Researcher: What is the target, and where does the binder sit on it?

Modeller: It is a DUF1364 domain-containing protein from Gilliamella, possibly just one domain of it. The binder, a nanobody, sits where a cysteine-containing loop meets neighbouring helices. All structures and outcomes here are computed by a structural model, so they are plausible but untested.

Researcher: Here are the sequences, each numbered sequentially rather than by an antibody scheme.

Target: MMIKQVIYRNSKWLDAVKSIEYCVLCGCYCQTQPAHRNEGKGMGMKTDDCACAALCNQCHYQIDNGKELTREERRILLDKAIVLTIIQLARRGKIGVMKA

Starting nanobody: EVQLVESGGGLVEAGGSLRLSCVASGLPSSILLMAWFRQVPGQEREFVSHIVWLIGVTYYADSVKGRFTISRDNAKNAMYLQMNELKPDDTAVYYCAASSELGLGYGGGVEPDFWGQGTQVTVSS

In silico complex, binder last:
Amino acid sequence: MMIKQVIYRNSKWLDAVKSIEYCVLCGCYCQTQPAHRNEGKGMGMKTDDCACAALCNQCHYQIDNGKELTREERRILLDKAIVLTIIQLARRGKIGVMKA
Amino acid sequence: EVQLVESGGGLVEAGGSLRLSCVASGLPSSILLMAWFRQVPGQEREFVSHIVWLIGVTYYADSVKGRFTISRDNAKNAMYLQMNELKPDDTAVYYCAASSELGLGYGGGVEPDFWGQGTQVTVSS
């Protein structure tokens, strides 16, 4: 029996990201928002909820709309921010490996 | 070969202004942040400010917020620190730094990959 591949959606994951009180790109103390990875998907669709970064509004705007950023530069910055966010979630005990 | 060269330091009266420059050469494309640190003899280096290089977003230590302004010129591979309302407590050697990691100024404990030689700023009372 085959398990289908399904896009990961979890509002509790997004709530945990919002609990990070500083932007992982610029360091400002602020209400962060989940910024989803947009690489390789159609317009208006979001990637898996686990592939998002805790960003302030300014950094999120610049990633999405910055005039001089290439697609590759956006990917590098956002992917790095996602890794930093996952590290913060793990350090804060928001994610972990489930025991049997 | 990576080089970061600071300039613009000097002696200034309290309340005055200075503008520091850092010109970079040979920086790898993996650099995400450039930053200013300062050091008083006998103390550890203190974070002053950084700029997220590709998007221009800035961050400041509380001790300098509102008085110092970091900026960049990507075409010249240069970073600047405009220091206004200088105080004797701002006296230090100021270092330019570059990092391939984020987190320099917000409790990250991340060491920059490259450092300049430093430029002396002395503020007289």

Does L102F, in CDR3, make this binder stickier to the target?

Modeller: Yes, it is predicted to be stickier, and it becomes the current lead. Like the leucine, Phe102 rests against the target's Leu25 and Leu84, and its broader ring probably covers that hydrophobic patch better. The binder's Asn74 also gains a hydrogen bond to target Glu68.

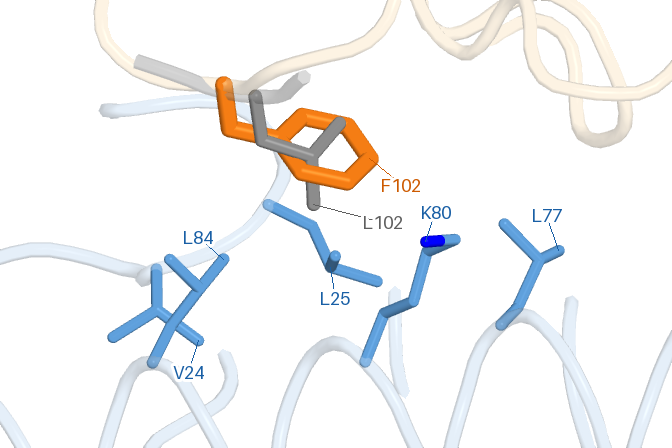
L102F near target Leu25, Lys80 and Leu84, with the old side chain gray, the new one orange and target residues blue. Throughout, dashed lines are the polar contacts of just the one model drawn; a bond that most other predictions lack is treated as absent in the text.

Researcher: Assume V52A+V57Y were introduced in CDR2. Is binding predicted to drop?

Modeller: Yes, sharply, and the model finds no reliable pose. In the current lead both valines touch target Cys26, and Val57 also meets Gln58 and Cys59. Alanine may leave a gap, or tyrosine may crowd the site, but the two cannot be separated.

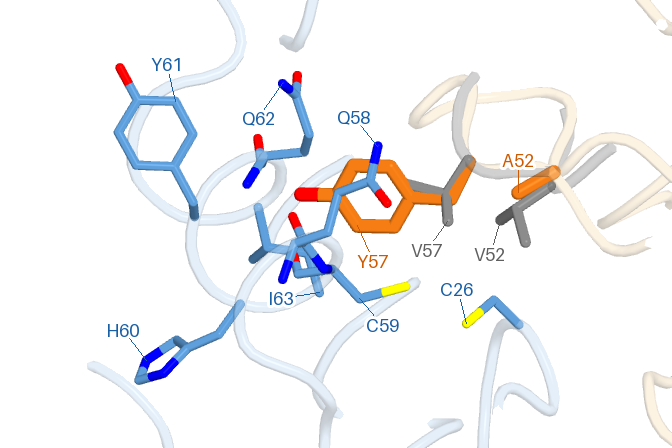
V52A+V57Y overlaid on the earlier pose, near target Cys26, Gln58 and Cys59.

Researcher: Would the L54I variant bind better or worse than the current lead?

Modeller: Much worse, by prediction, with no dependable placement. Leu54, in CDR2, lies against the target's helical Glu73 and Leu77. Isoleucine is equally large and greasy but branches nearer the backbone, which suggests that shape matters here.

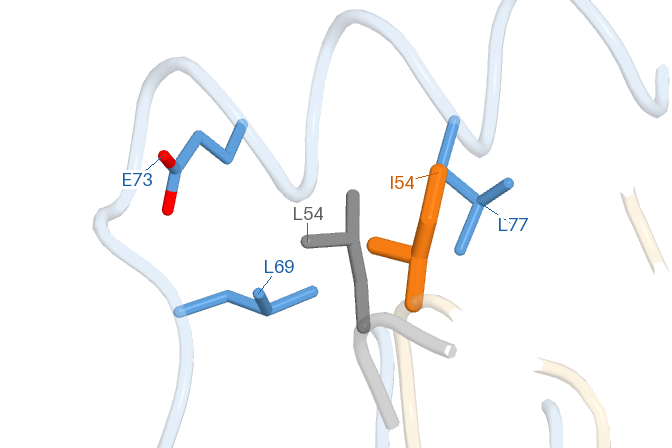
L54I beside target Leu69, Glu73 and Leu77.

Researcher: Does S100T+Y106R, in CDR3, make the binder stickier?

Modeller: Yes, stickier in the model, and this candidate takes over as the current lead. Neither serine nor threonine at 100 holds a steady contact. Tyr106 touches target Tyr22, Cys26 and Gly27 and hydrogen-bonds to the backbone of Val24 and Leu25. Arg106 gives up those bonds and lies against Tyr22, Gly27 and Tyr29, while the binder's Asn74 loses its bond to Glu68. Arginine often pairs well with aromatic rings, but neither mutation can be credited alone.

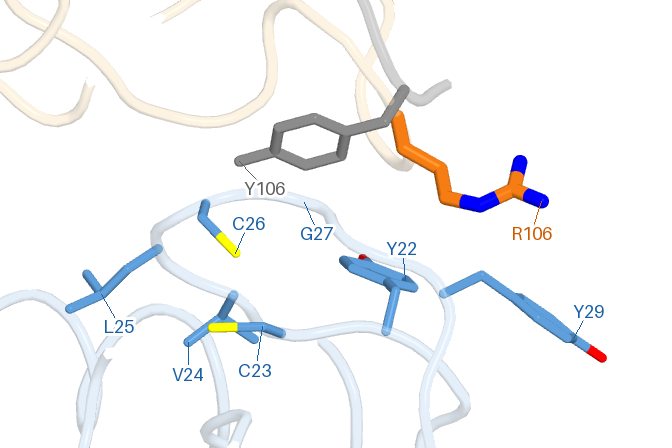
Y106R along the target loop, including Tyr22, Gly27 and Tyr29.

Researcher: Assume L32M were added in CDR1. Is binding predicted to drop?

Modeller: No, it is predicted to rise, so the current lead now includes it. Leu32 only grazes target Lys80 at this stage, whereas Met32 settles against it. The longer, flexible side chain probably reaches the lysine's hydrocarbon stem more easily. The gain comes even though the binder's Glu101 loses its salt bridge to that lysine.

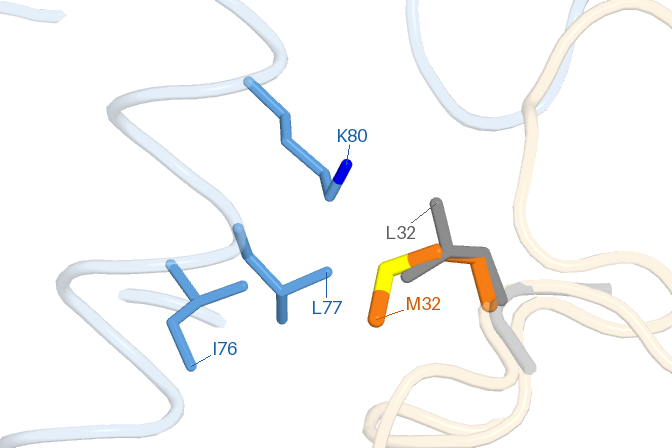
L32M beside target Ile76, Leu77 and Lys80.

Researcher: Would F102Y bind better or worse than the current lead?

Modeller: The prediction is far worse, without a credible pose. The binder's Phe102 now nestles among target Leu25, Lys80 and Leu84. Tyrosine adds just a hydroxyl, which may lack room or a hydrogen-bond partner in those largely nonpolar surroundings.

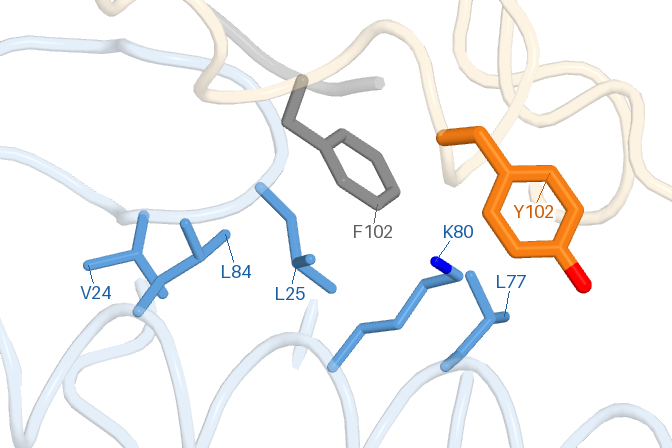
F102Y overlaid on the earlier pose, near target Leu25, Lys80 and Leu84.

Researcher: Does L54S+I55V make the binder stickier?

Modeller: No, it is predicted to be much less sticky, and its position is uncertain. In the current lead, Leu54 covers target Glu73 and Leu77, and Ile55 meets Cys59, Gln62 and Leu69. Both replacements are smaller, so CDR2 probably loses nonpolar surface against the target.

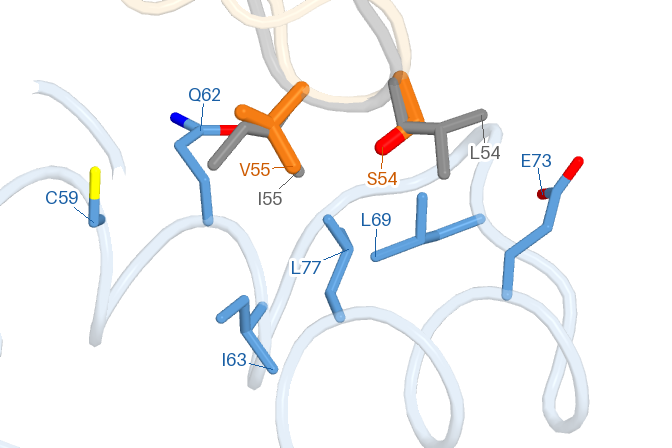
L54S+I55V overlaid on the earlier pose, near target Cys59, Gln62, Leu69, Glu73 and Leu77.

Researcher: Assume F102I were introduced. Is binding predicted to drop?

Modeller: Yes, by a lot. Ile102 keeps target Leu25 and Leu84 and picks up Val24, but loses Lys80, and the binder's Leu54 comes away from Leu77. Hydrophobicity alone seems insufficient: a compact, branched side chain may not span the patch as the flat ring does.

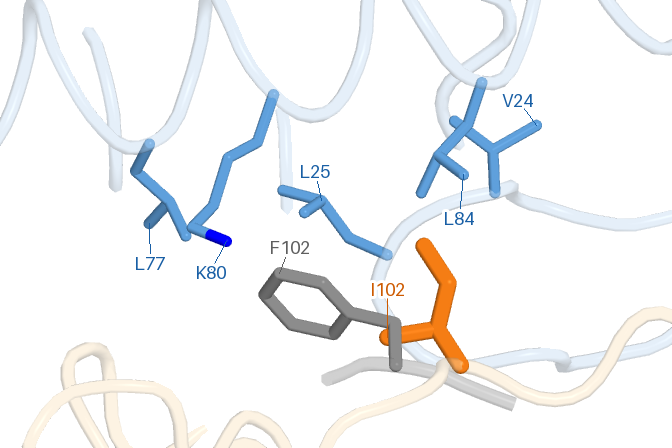
F102I among target Val24, Leu25, Lys80 and Leu84.

Researcher: Would V52A+T100I bind better or worse than the current lead?

Modeller: Far worse in the model. Ala52 still touches target Cys26, while Ile100 loses threonine's faint contact with Lys80. The binder shifts: its Leu54 leaves Glu73, Ile55 trades Leu69 for Leu77, and Tyr59 leaves Gly27. Its Phe102 reaches Tyr22 and Glu101 forms a salt bridge with Arg91, apparently without compensating. Either mutation could drive the shift.

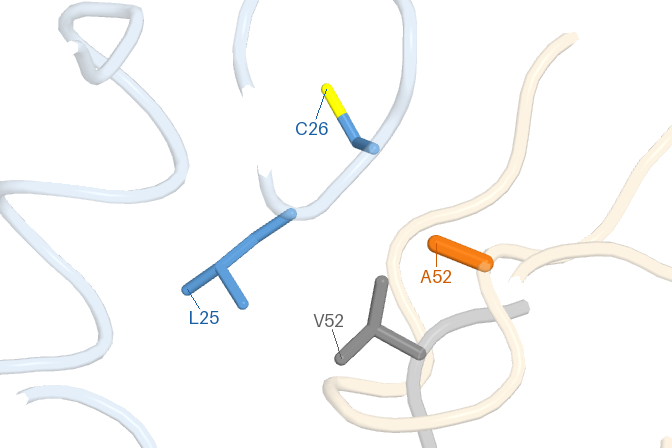
V52A next to target Leu25 and Cys26.

Researcher: Does I55F+R106G make the binder stickier?

Modeller: No, far less sticky, the model predicts. Phe55 keeps isoleucine's target partners and adds Leu77, which the binder's Phe102 also reaches. Gly106 swaps arginine's contact with Tyr22 for a backbone hydrogen bond to Tyr29, and the binder's Tyr59 loses Cys26. The contacts do not readily explain so large a fall, though glycine may loosen CDR3.

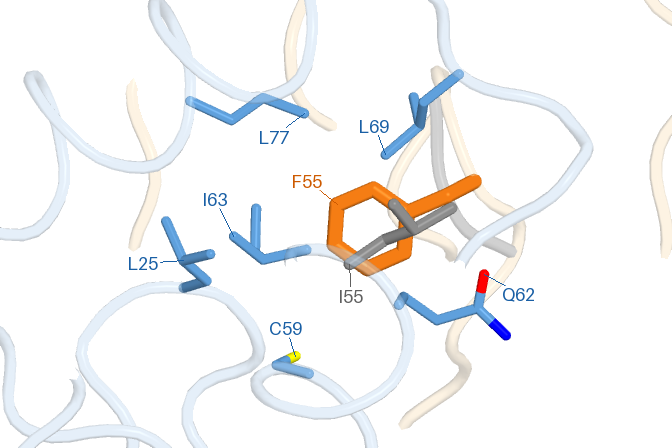
I55F among target Cys59, Gln62, Leu69 and Leu77.

Researcher: Assume H50K+L54N were introduced in CDR2. Is binding predicted to drop?

Modeller: Yes, steeply, and no convincing pose emerges. In the current lead, His50 hydrogen-bonds to the backbone of target Cys26, a geometry that flexible lysine may not reproduce. Asparagine also puts a polar group where leucine meets Glu73 and Leu77. Either could be costly.

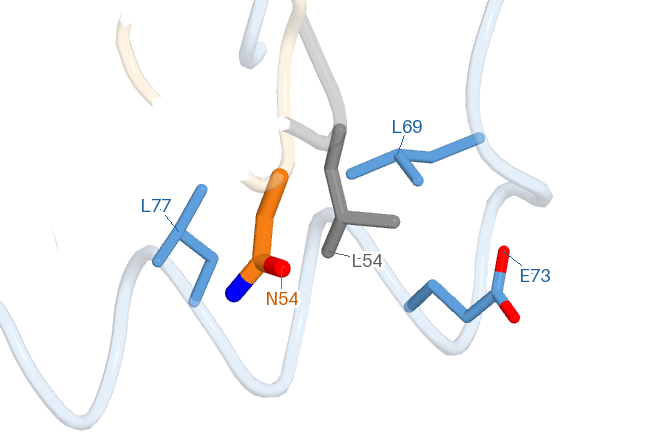
L54N near target Leu69, Glu73 and Leu77.

Researcher: Would I55D bind better or worse than the current lead?

Modeller: It is expected to bind much worse, and the model cannot place it with confidence. Ile55 fits against target Cys59, Gln62 and Leu69. Aspartate would probably lose that hydrophobic contact and bury a charge with nothing to balance it.

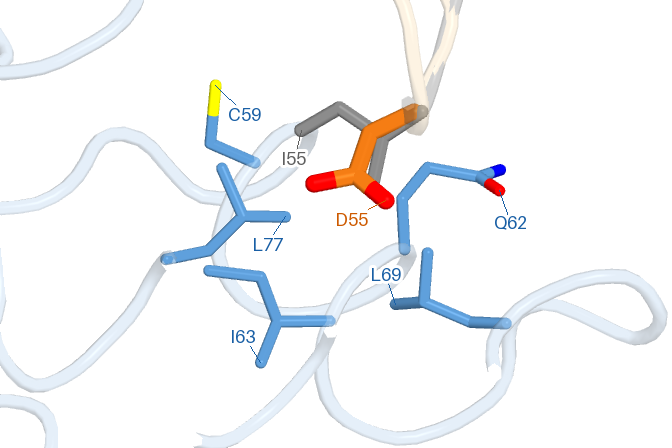
I55D overlaid on the earlier pose, near target Cys59, Gln62 and Leu69.

Researcher: Does L54K+F102M make the binder stickier?

Modeller: No, predicted stickiness falls greatly. Lys54 leaves target Glu73 and Leu77 for Leu69, and forms no salt bridge with the glutamate. Met102 holds Leu25 and Leu84 but loses Lys80. Elsewhere, the binder's Met32 and Ile55 gain Leu77, His50 presses against Cys26, and Ile55 loses Cys59. Two hydrophobic anchors change together, so their effects are entangled.

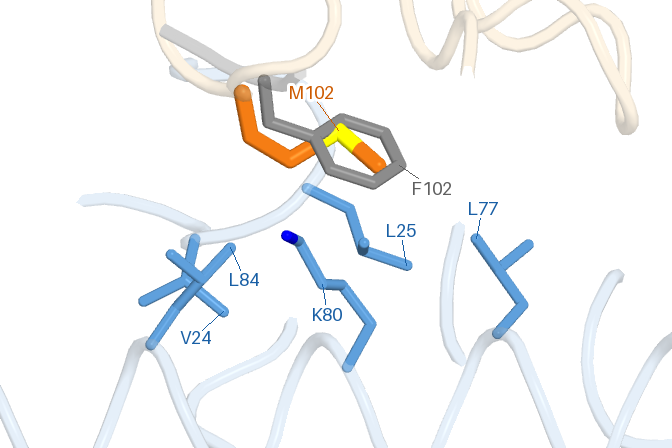
F102M beside target Leu25, Lys80 and Leu84.

Researcher: Assume V52F+Y59F were introduced in CDR2. Is binding predicted to drop?

Modeller: Yes, heavily, with no trustworthy pose. In the current lead, Val52 touches target Cys26 and Tyr59 lies along Cys26, Gly27 and Cys28. A ring at 52 may be too bulky so close to the loop, though the loss of the hydroxyl at 59 could also contribute.

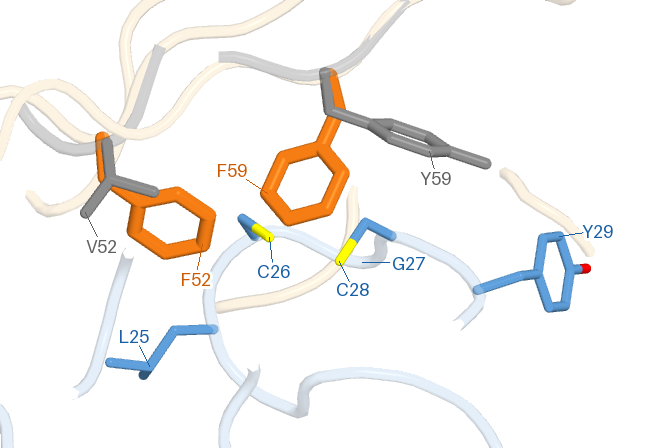
V52F+Y59F overlaid on the earlier pose, near target Cys26, Gly27 and Cys28.

Researcher: Would L54G+T100K bind better or worse than the current lead?

Modeller: Much worse, according to the model. Gly54 has no side chain to cover target Glu73 and Leu77, and only brushes Glu68 and Leu69. Lys100, like threonine, hardly meets Lys80, though it brings a like charge nearby. The binder's Ile55 gains Leu77 and its Tyr59 loses Cys26. Losing leucine is a plausible cause, but it is not isolated here.

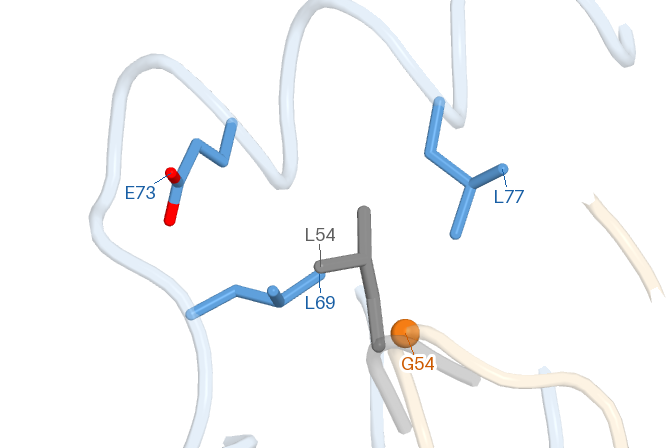
L54G near target Leu69, Glu73 and Leu77.

Researcher: Does L54F+F102Q make the binder stickier?

Modeller: No, the computed binding is far weaker. Phe54 keeps target Leu77 but not Glu73, and polar Gln102 makes no lasting contact, leaving the Leu25 and Leu84 patch. The binder moves, with its Ser29 backbone bonding to Lys80, Met32 reaching Leu25 and Leu33 reaching Cys26. Its Val57 and Tyr59 lose Cys26, and Tyr59 also loses Gly27. Disturbing both anchors probably unseats it.

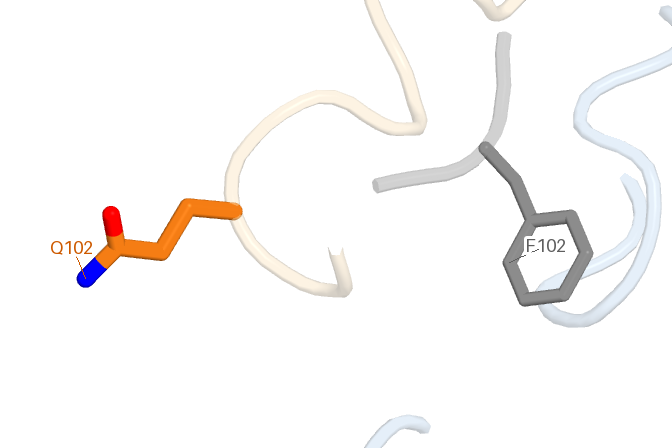
F102Q with the earlier binder overlaid on the new pose, and no target residue near enough to draw.

Researcher: Assume V52Y+R106L were introduced. Is binding predicted to drop?

Modeller: Yes, markedly, and the pose is unresolved. Tyrosine may crowd target Cys26 where valine fits, and leucine may not replace arginine against Tyr22. Their separate effects are unknown.

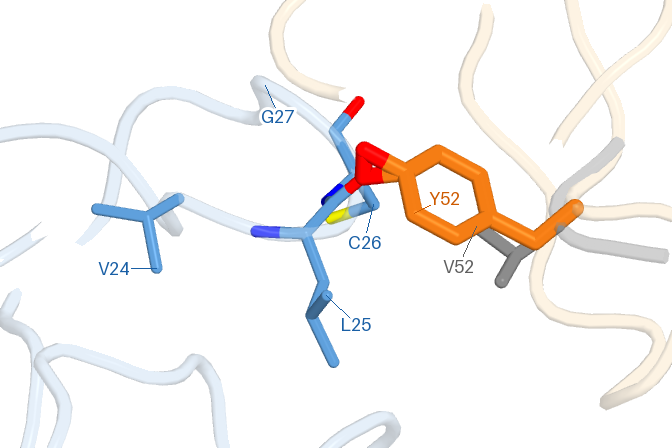
V52Y by target Leu25, Cys26 and Gly27.

Researcher: Would V57K+Y59W bind better or worse than the current lead?

Modeller: Far worse is the prediction, again without a reliable placement. Lysine brings length and charge to where Val57 meets target Cys26, Gln58 and Cys59. Tryptophan widens the ring that lies along Cys26, Gly27 and Cys28. Either might disrupt a close fit.

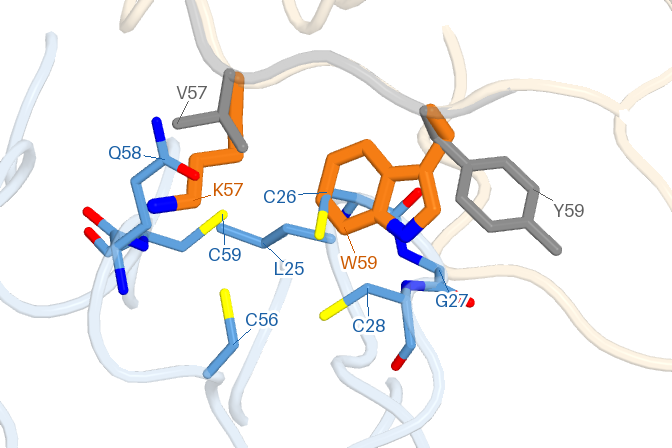
V57K+Y59W overlaid on the earlier pose, near target Cys26, Cys28, Gln58 and Cys59.

Researcher: Which design is best overall?

Modeller: The one carrying L32M+S100T+F102 from L102F, together with Y106R. It is predicted to bind far better than the starting nanobody, and its modelled interface is confident.

Final nanobody: EVQLVESGGGLVEAGGSLRLSCVASGLPSSIMLMAWFRQVPGQEREFVSHIVWLIGVTYYADSVKGRFTISRDNAKNAMYLQMNELKPDDTAVYYCAASTEFGLGRGGGVEPDFWGQGTQVTVSS

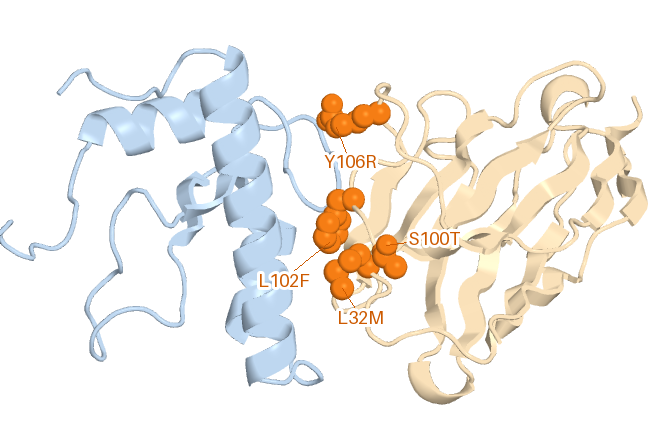
The final complex, with the target pale blue, the binder pale orange and the side chains that differ from the start as orange spheres.

Researcher: What does this target want from a binder?

Modeller: The predictions favor closely fitted, mostly nonpolar side chains. The clearest preferences are phenylalanine at binder position 102 against target Leu25, Lys80 and Leu84, leucine at 54 against Glu73 and Leu77, and methionine at 32 against Lys80. Position 55 suits isoleucine, facing Cys59, Gln62 and Leu69.

Around target Cys26, they favor keeping the binder's His50 for its hydrogen bond to the backbone, the compact Val52 and Val57, and the ring of Tyr59. Arg106 against target Tyr22 is favored together with Thr100. Evidence for these positions comes only from paired mutations, so it is less firm.

The predictions argue against charge at 55, tyrosine at 102, isoleucine at 54 or 102, and, more tentatively, bulky rings at 52 or 57. Similar chemistry does not guarantee a similar fit here, and a packing contact can be worth more than a salt bridge.